Arsenate reductase from Flavobacteriaceae posed a mixed chemical problem: the site combined a helical patch of leucine and alanine with neighboring loops rich in lysine and glutamate. An antibody Fv had to cover the nonpolar surface without burying those charges unpaired. All structures and binding changes here were computed by a predictive model, not measured.

Target sequence: MGVISTDKNEIKLFFHSESSIGKQVLAYVLASEKKILTIDISKTNVTGTQWVELAKGLGVSISDLIDQEHPDFVKNYGDHPNLDQEDWLKLLDKQPEVLTKPIAIIGNQYVQLESEADFVKYIEPDSKDVK

Starting Fv: VH: EVQLVQSGAEVKKPGASVKVSCKASGYISPDALIHWVRQAPGQGLEWIGGIVFAYDAQVYRRKFQGRVTMTADTSTSTVYMELSSLRSEDTAVYYCARSTSEITLDVWGQGTLVTVSS VL: DVQVTQSPSSLSASVGDRVTITCRSSQSLLSKFGKNALSWYLHKPGKAPQLLIYEVSNRFSGVPDRFSGSGSGTDFTLTISSLQPEDFATYYCMQALLFAYTFGQGTKVEIK

Modelled complex:
Amino acid sequence: MGVISTDKNEIKLFFHSESSIGKQVLAYVLASEKKILTIDISKTNVTGTQWVELAKGLGVSISDLIDQEHPDFVKNYGDHPNLDQEDWLKLLDKQPEVLTKPIAIIGNQYVQLESEADFVKYIEPDSKDVK
Amino acid sequence: EVQLVQSGAEVKKPGASVKVSCKASGYISPDALIHWVRQAPGQGLEWIGGIVFAYDAQVYRRKFQGRVTMTADTSTSTVYMELSSLRSEDTAVYYCARSTSEITLDVWGQGTLVTVSS
Amino acid sequence: DVQVTQSPSSLSASVGDRVTITCRSSQSLLSKFGKNALSWYLHKPGKAPQLLIYEVSNRFSGVPDRFSGSGSGTDFTLTISSLQPEDFATYYCMQALLFAYTFGQGTKVEIK
Repeated sequence: MGVISTDKNEIKLFFHSESSIGKQVLAYVLASEKKILTIDISKTNVTGTQWVELAKGLGVSISDLIDQEHPDFVKNYGDHPNLDQEDWLKLLDKQPEVLTKPIAIIGNQYVQLESEADFVKYIEPDSKDVK
Repeated sequence: EVQLVQSGAEVKKPGASVKVSCKASGYISPDALIHWVRQAPGQGLEWIGGIVFAYDAQVYRRKFQGRVTMTADTSTSTVYMELSSLRSEDTAVYYCARSTSEITLDVWGQGTLVTVSS
Repeated sequence: DVQVTQSPSSLSASVGDRVTITCRSSQSLLSKFGKNALSWYLHKPGKAPQLLIYEVSNRFSGVPDRFSGSGSGTDFTLTISSLQPEDFATYYCMQALLFAYTFGQGTKVEIK
């Protein structure tokens, strides 16, 4: 399947510890009683193969993972650069702080988290089962 | 083996702020949270919020959002909770407590009485 | 917030009695990943709360065998099989599935 290990009873969270949204999501995820594996991408190297798997699981391109409005990105690359996939992967390797959103693997589902509220939606009981 | 030791009792006037400390002896893992729970006289336990010690990342119950601030000092293994714009209903015993990824609120501090009176 | 309601609010019992406390959640506490996020605590005046049971039925380290927990979904039970003098206290259930941990209102167990 992929190079990232998955477990239906485990949540993996990829985040950058200097990111405001990353910290907020981290706090909510760790407040859960679920088994959580956190990956701080500022301290742990995420390989190009792992980035490709994450993008594939999310159904997006590598360039969609990058905050192209980030001050450090715009400073270095300008507005809407025309880069190939290998260039985007090298950028994420060297400047992981440009990751646009934390990425969670919840069971076998890949999601980008825009807020702490997004995480709650994925762990709440299915209301259909209450009927 | 891990102990949480809190600062002493406080008496405050309405409108003031209070800052309670919670010092950990022993190892606190990077993914551990330090929570704050209070009990007003004659009431049950109420969760206020928590802080991820290693990342200075906070989560607050909505009721307290805007009035509570939690901070951590990693060099002294101490967490602080500051509650502002105090009212008489904030009179309570305030507890800090630890959670890990598997066990919620397993280690508790001894409690800090905060009294808000005119 | 998920509401958690305990029953009864108080009870009187004698040493040796079997005591049952129930906890009902306004929403299912069974996550999509099959875990029930419910814990039980004991609280005595002048003392910090103490964890008894986590994840419905797991006794915390050092908790005597007379304490047991059961339930799933919305309905949970704490049972004390033979009440001891040190067990007279207030008991709280707590849910931690949905963000904003919420406690039940408490059940006071008093000497008869």

H: and L: mark the binder's heavy and light chains, each numbered sequentially, and target residues have no prefix. The parent sequence means the best design at that point.

## Candidate 1

L:K32→W replaced a CDR-L1 lysine that hydrogen-bonded to the backbone of K121. The substitution was predicted to be strongly deleterious, and the complex could not be modelled reliably. A rigid indole may have been a poor stand-in for a flexible, charged donor.

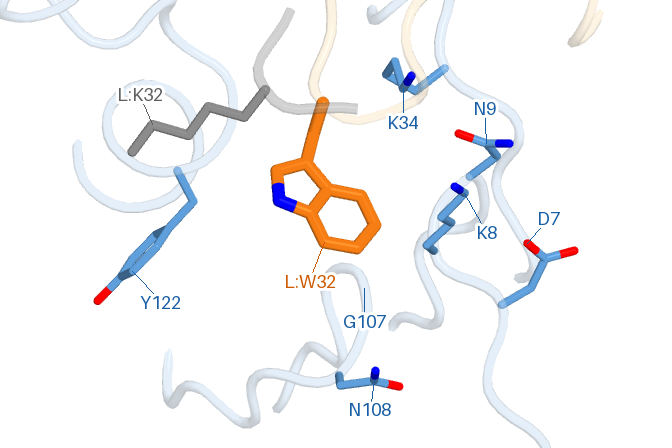
L:K32→W is overlaid on the parent pose near N9, K34 and Y122, with the old side chain gray, the new one orange and target residues blue. These views use one predicted model apiece and draw its polar contacts as dashes; some don't hold up in repeat predictions, and the text doesn't count them.

## Candidate 2

L:S28→Y enlarged a CDR-L1 serine that rested against P125. This was computed to be favorable and became the parent sequence. The tyrosine had no stable target contact, but hydrogen bonds appeared between L:F33 and K35, L:L97 and K34, and L:Y101 and E33. Any benefit was therefore probably indirect, through the seating of the light-chain loops.

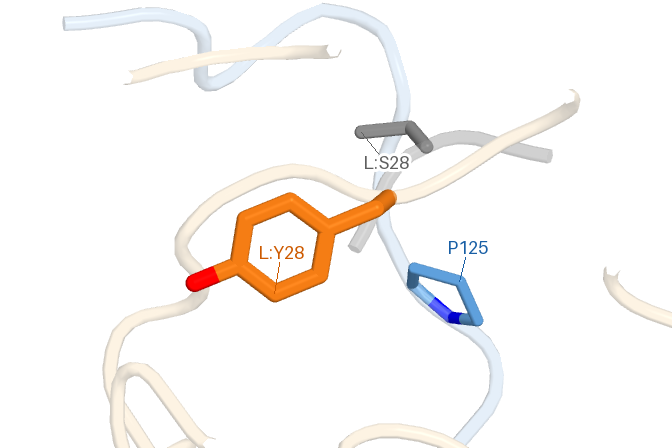
L:S28→Y is shown with target P125.

## Candidate 3

H:V52→G, H:D56→S, L:L30→T and L:K35→R came together. In CDR-H2, the valine lay against A27 and L30, and the aspartate grazed K23. In CDR-L1, the leucine had no consistent partner, while the lysine formed a salt bridge with E33.

The set was computed to be highly unfavorable, leaving no trustworthy pose. Stripping the valine from the nonpolar helix face was a plausible cause, though it was not tested alone.

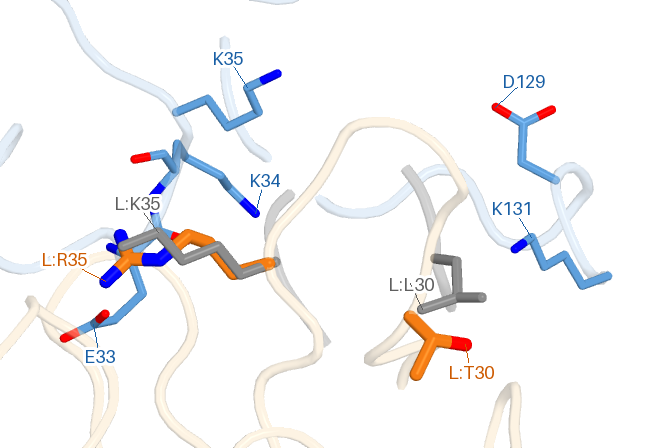
L:K35→R and L:L30→T are overlaid on the parent pose with target E33, K34 and D129.

## Candidate 4

The substitutions were H:D31→S, H:Q58→R, L:Q27→D and L:F33→Y. H:D31 contacted L30, H:Q58 hydrogen-bonded to Q24, and L:Q27 brushed P125. L:F33 sat among N9, E10, I11, I106 and G107, its backbone bonded to that of K35.

Together they were predicted to be severely deleterious. With no dependable structure, the cause stayed open, although a hydroxyl added beside target isoleucines could have been costly to bury.

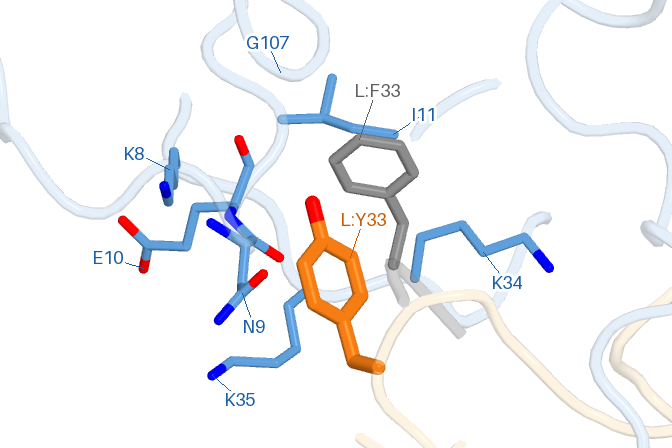
L:F33→Y is placed on the parent pose near N9, I11 and G107.

## Candidate 5

This candidate combined H:D31→V, H:A57→W, H:Q58→W and L:K32→S. The original heavy-chain residues met L30, K23 and Q24, respectively, and the lysine just reached N9. The result was computed to be very unfavorable, and the binding geometry was unresolved. Adjacent tryptophans may have crowded CDR-H2 against the helix.

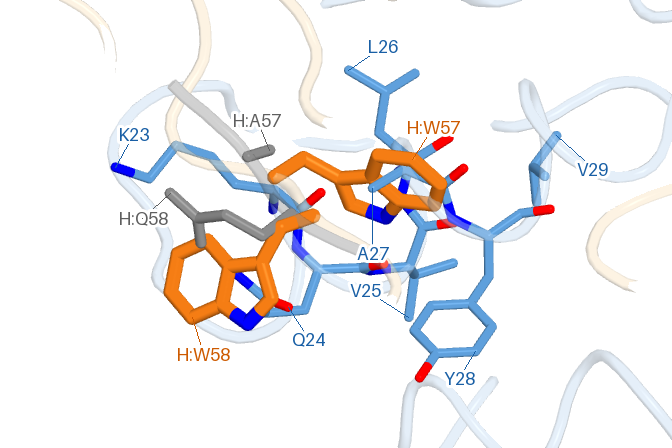
H:A57→W and H:Q58→W are overlaid on the parent pose beside K23, Q24 and A27.

## Candidate 6

L:L29→V shortened a CDR-L1 residue with no persistent target contact. It was predicted to be deleterious. New packing appeared against E33, F119 and I123, but the backbone hydrogen bond from L:L97 to K34 disappeared. The valine itself did not engage the target either, suggesting that this position helped shape the loop.

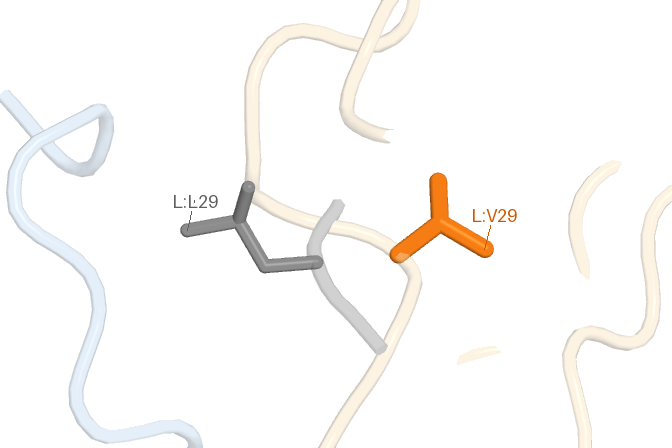
L:L29→V is shown with the parent binder laid onto the new pose and no target residue close enough to draw.

## Candidate 7

H:A57→L, L:L30→F, L:F33→W and L:L98→Q were introduced at once. H:A57 touched K23, L:L30 lacked a regular contact, L:F33 covered the I11 and I106 patch, and L:L98 lay against E124 and P125.

This combination was predicted to be strongly deleterious, and no credible complex emerged. Excess bulk at H:57 or L:33 was one possible explanation.

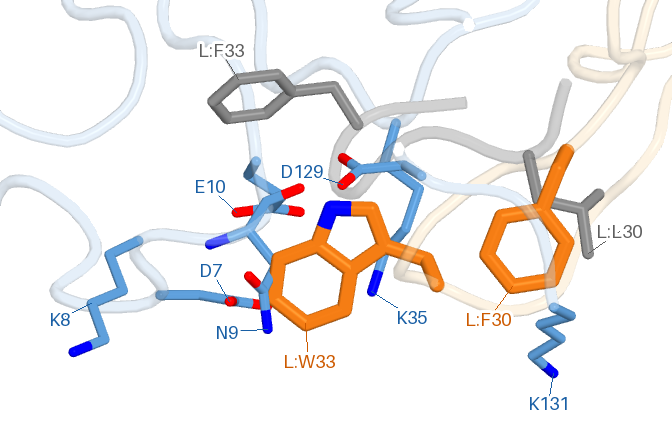
L:F33→W and L:L30→F are superimposed on the parent pose with target N9, E10 and D129.

## Candidate 8

Here the substitutions were H:D31→L, H:Y55→E, H:T104→I and L:Y101→F. H:D31 met L30, and H:Y55 covered F15, S17 and L26. H:T104 and L:Y101 both hydrogen-bonded to E33, and the latter also bonded to the A31 backbone.

The group was computed to be highly unfavorable, with no reliable placement of the Fv. Putting a carboxylate on a largely nonpolar patch while removing donors to E33 could have hurt in both places.

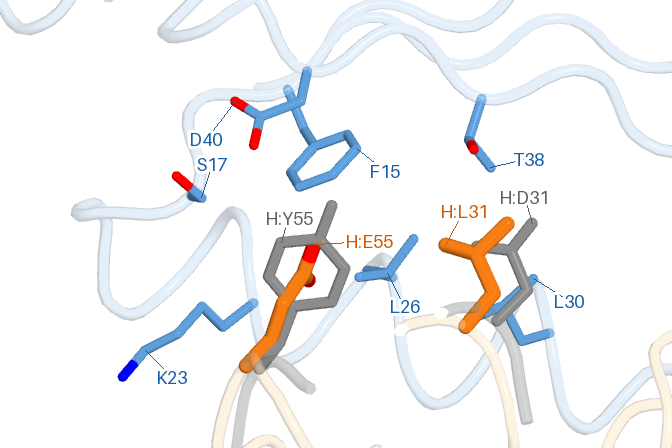
H:Y55→E and H:D31→L are overlaid on the parent pose near target F15, L26 and L30.

## Candidate 9

L:F33→L and L:F99→A removed the aromatic rings from the I11 and I106 patch and from target Y28 and A31, respectively. The pair was predicted to be beneficial and was carried forward.

The pose shifted. L:L33 contacted I11, E33 and I106, while L:A99 only skimmed A31, S32 and E116. Hydrogen bonds formed between the H:D56 backbone and K23 and between L:Q27 and E124, as H:T104 released E33 and L:L97 lost its bond to K34. Smaller side chains may have let the Fv settle differently, but neither substitution could be credited alone.

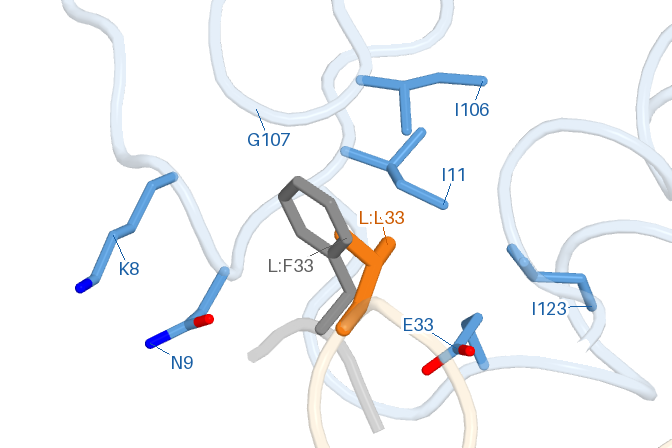
L:F33→L is shown among target I11, E33 and I106.

## Candidate 10

H:A57→V altered the alanine against K23, and H:S101→Q lengthened a CDR-H3 serine that grazed K34. They were computed to be strongly unfavorable.

The valine reached K23, L26 and A27, while the glutamine contacted K34 and I36 and bonded to the I36 backbone. However, H:D56 lost its hydrogen bond to K23. The added contacts did not explain the decline; possibly the branched valine displaced CDR-H2.

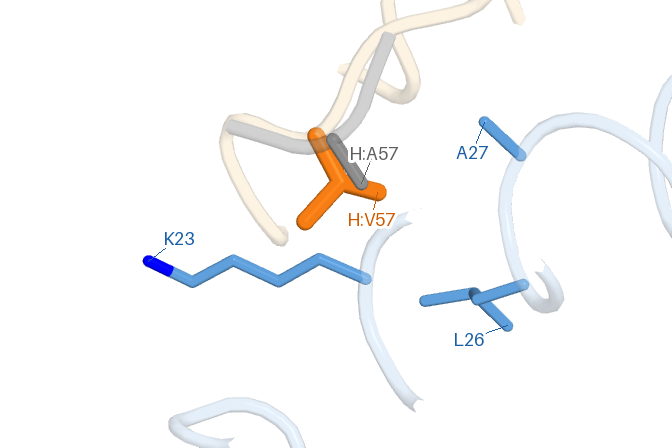
H:A57→V is shown beside K23, L26 and A27.

## Candidate 11

L:K35→R was tried alone, replacing a lysine that now lay against S32 and E33 and bonded to the S32 backbone. It was predicted to be neutral, so the parent sequence stayed.

The arginine formed a salt bridge with E33, and the heavy chain gained hydrogen bonds to T38 and K34. L:Q27 lost its hold on E124, so gains and losses may have cancelled.

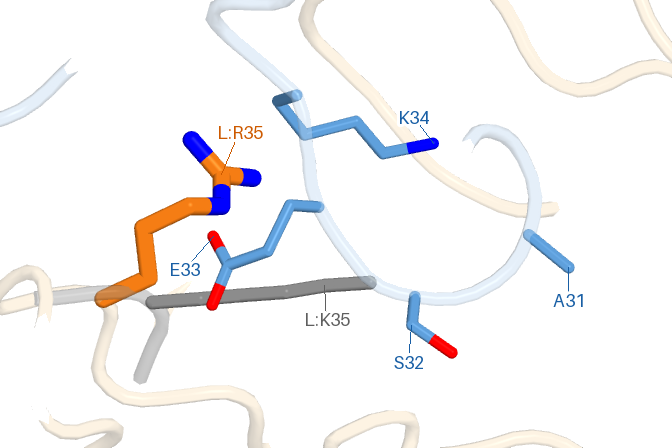
L:K35→R is shown with target S32, E33 and K34.

## Candidate 12

H:Q58→P, H:S101→Q and L:K35→R accompanied the reversion L:Y28→S. Beforehand, H:Q58 and H:S101 lightly touched A27 and K34, respectively, L:K35 engaged S32 and E33, and L:Y28 leaned on P125. This set was computed to be favorable and became the parent sequence.

H:Q101 hydrogen-bonded to the backbones of K35 and I36. L:R35 paired with E33 while retaining the S32 backbone bond. The proline and serine kept their predecessors' contacts, and K34 exchanged a salt bridge with L:E55 for hydrogen bonds with H:T100 and H:T104. This polar network plausibly helped, although no single substitution was isolated. The glutamine's presence here also pointed toward the valine as the liability in candidate 10.

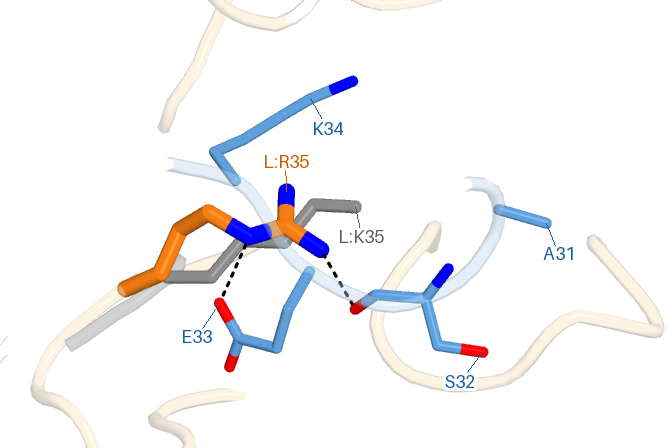
L:K35→R is shown beside target A31, S32, E33 and K34.

## Candidate 13

H:P58→T and L:A96→D changed residues in marginal contact, the first with A27 and the second with A31 and S32. The pair was predicted to be neutral and was not retained. Both replacements stayed peripheral, and the aspartate approached K34 without forming a salt bridge, which probably limited its effect.

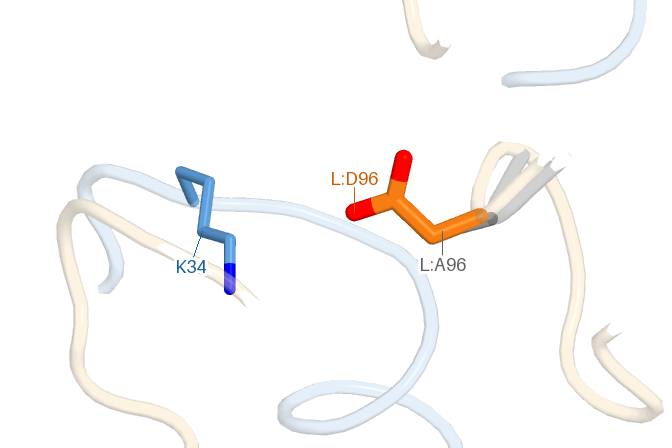
L:A96→D is shown near target K34.

## Candidate 14

L:A96→V and L:Y101→F made CDR-L3 more nonpolar. The alanine had skimmed A31 and S32, while the tyrosine had rested on A31 and bonded to its backbone. Predicted binding was essentially unchanged, and the parent sequence was kept.

Both new residues only brushed A31. Hydrogen bonds to K34 and E124 were lost, but L:R35 picked up the A31 backbone, perhaps compensating for the missing hydroxyl.

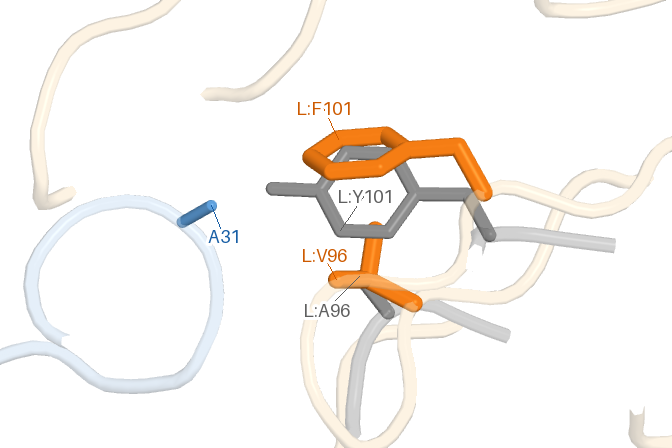
L:Y101→F and L:A96→V are shown beside target A31.

## The resulting design

Candidate 12 was the best overall, with predicted binding far better than the start. It carried H:Q58→P, H:S101→Q, L:F33→L, L:K35→R and L:F99→A, with L:28 back at serine.

Final Fv: VH: EVQLVQSGAEVKKPGASVKVSCKASGYISPDALIHWVRQAPGQGLEWIGGIVFAYDAPVYRRKFQGRVTMTADTSTSTVYMELSSLRSEDTAVYYCARSTQEITLDVWGQGTLVTVSS VL: DVQVTQSPSSLSASVGDRVTITCRSSQSLLSKLGRNALSWYLHKPGKAPQLLIYEVSNRFSGVPDRFSGSGSGTDFTLTISSLQPEDFATYYCMQALLAAYTFGQGTKVEIK

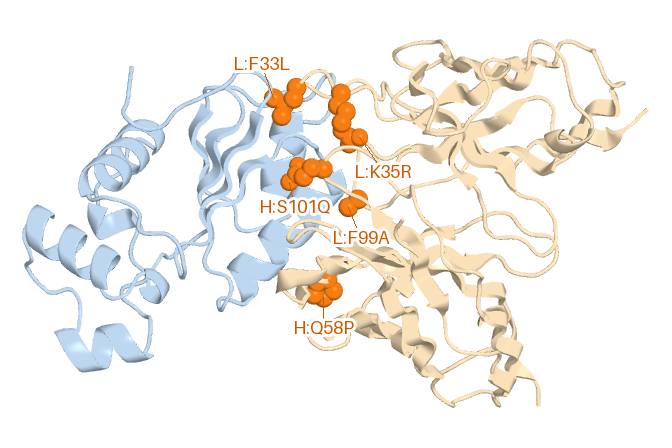
The final complex is shown with the target pale blue, the binder pale orange and side chains differing from the start as orange spheres.

The predictions favored nonpolar cover for the helix from L26 to A31, supplied by H:L33, H:V52 and H:V59, with aromatic H:Y55 extending to F15. The following target segment suited polar partners: L:R35 at E33, H:T100 and H:T104 at K34, and H:Q101 along the backbone of K35 and I36. On the light chain, the preferred design paired leucine at L:33, against I11 and I106, with alanine at L:99. It also kept L:K32 at the K121 backbone and leucine at L:29.

The changes to avoid, as modelled, were tryptophan at L:32 and valine at L:29. Larger residues at H:57, glycine at H:52 and glutamate at H:55 were also suspect, though tested only in combinations. Overall, the predictions favored compact packing against the helix and well-placed hydrogen-bond donors beside it over added bulk.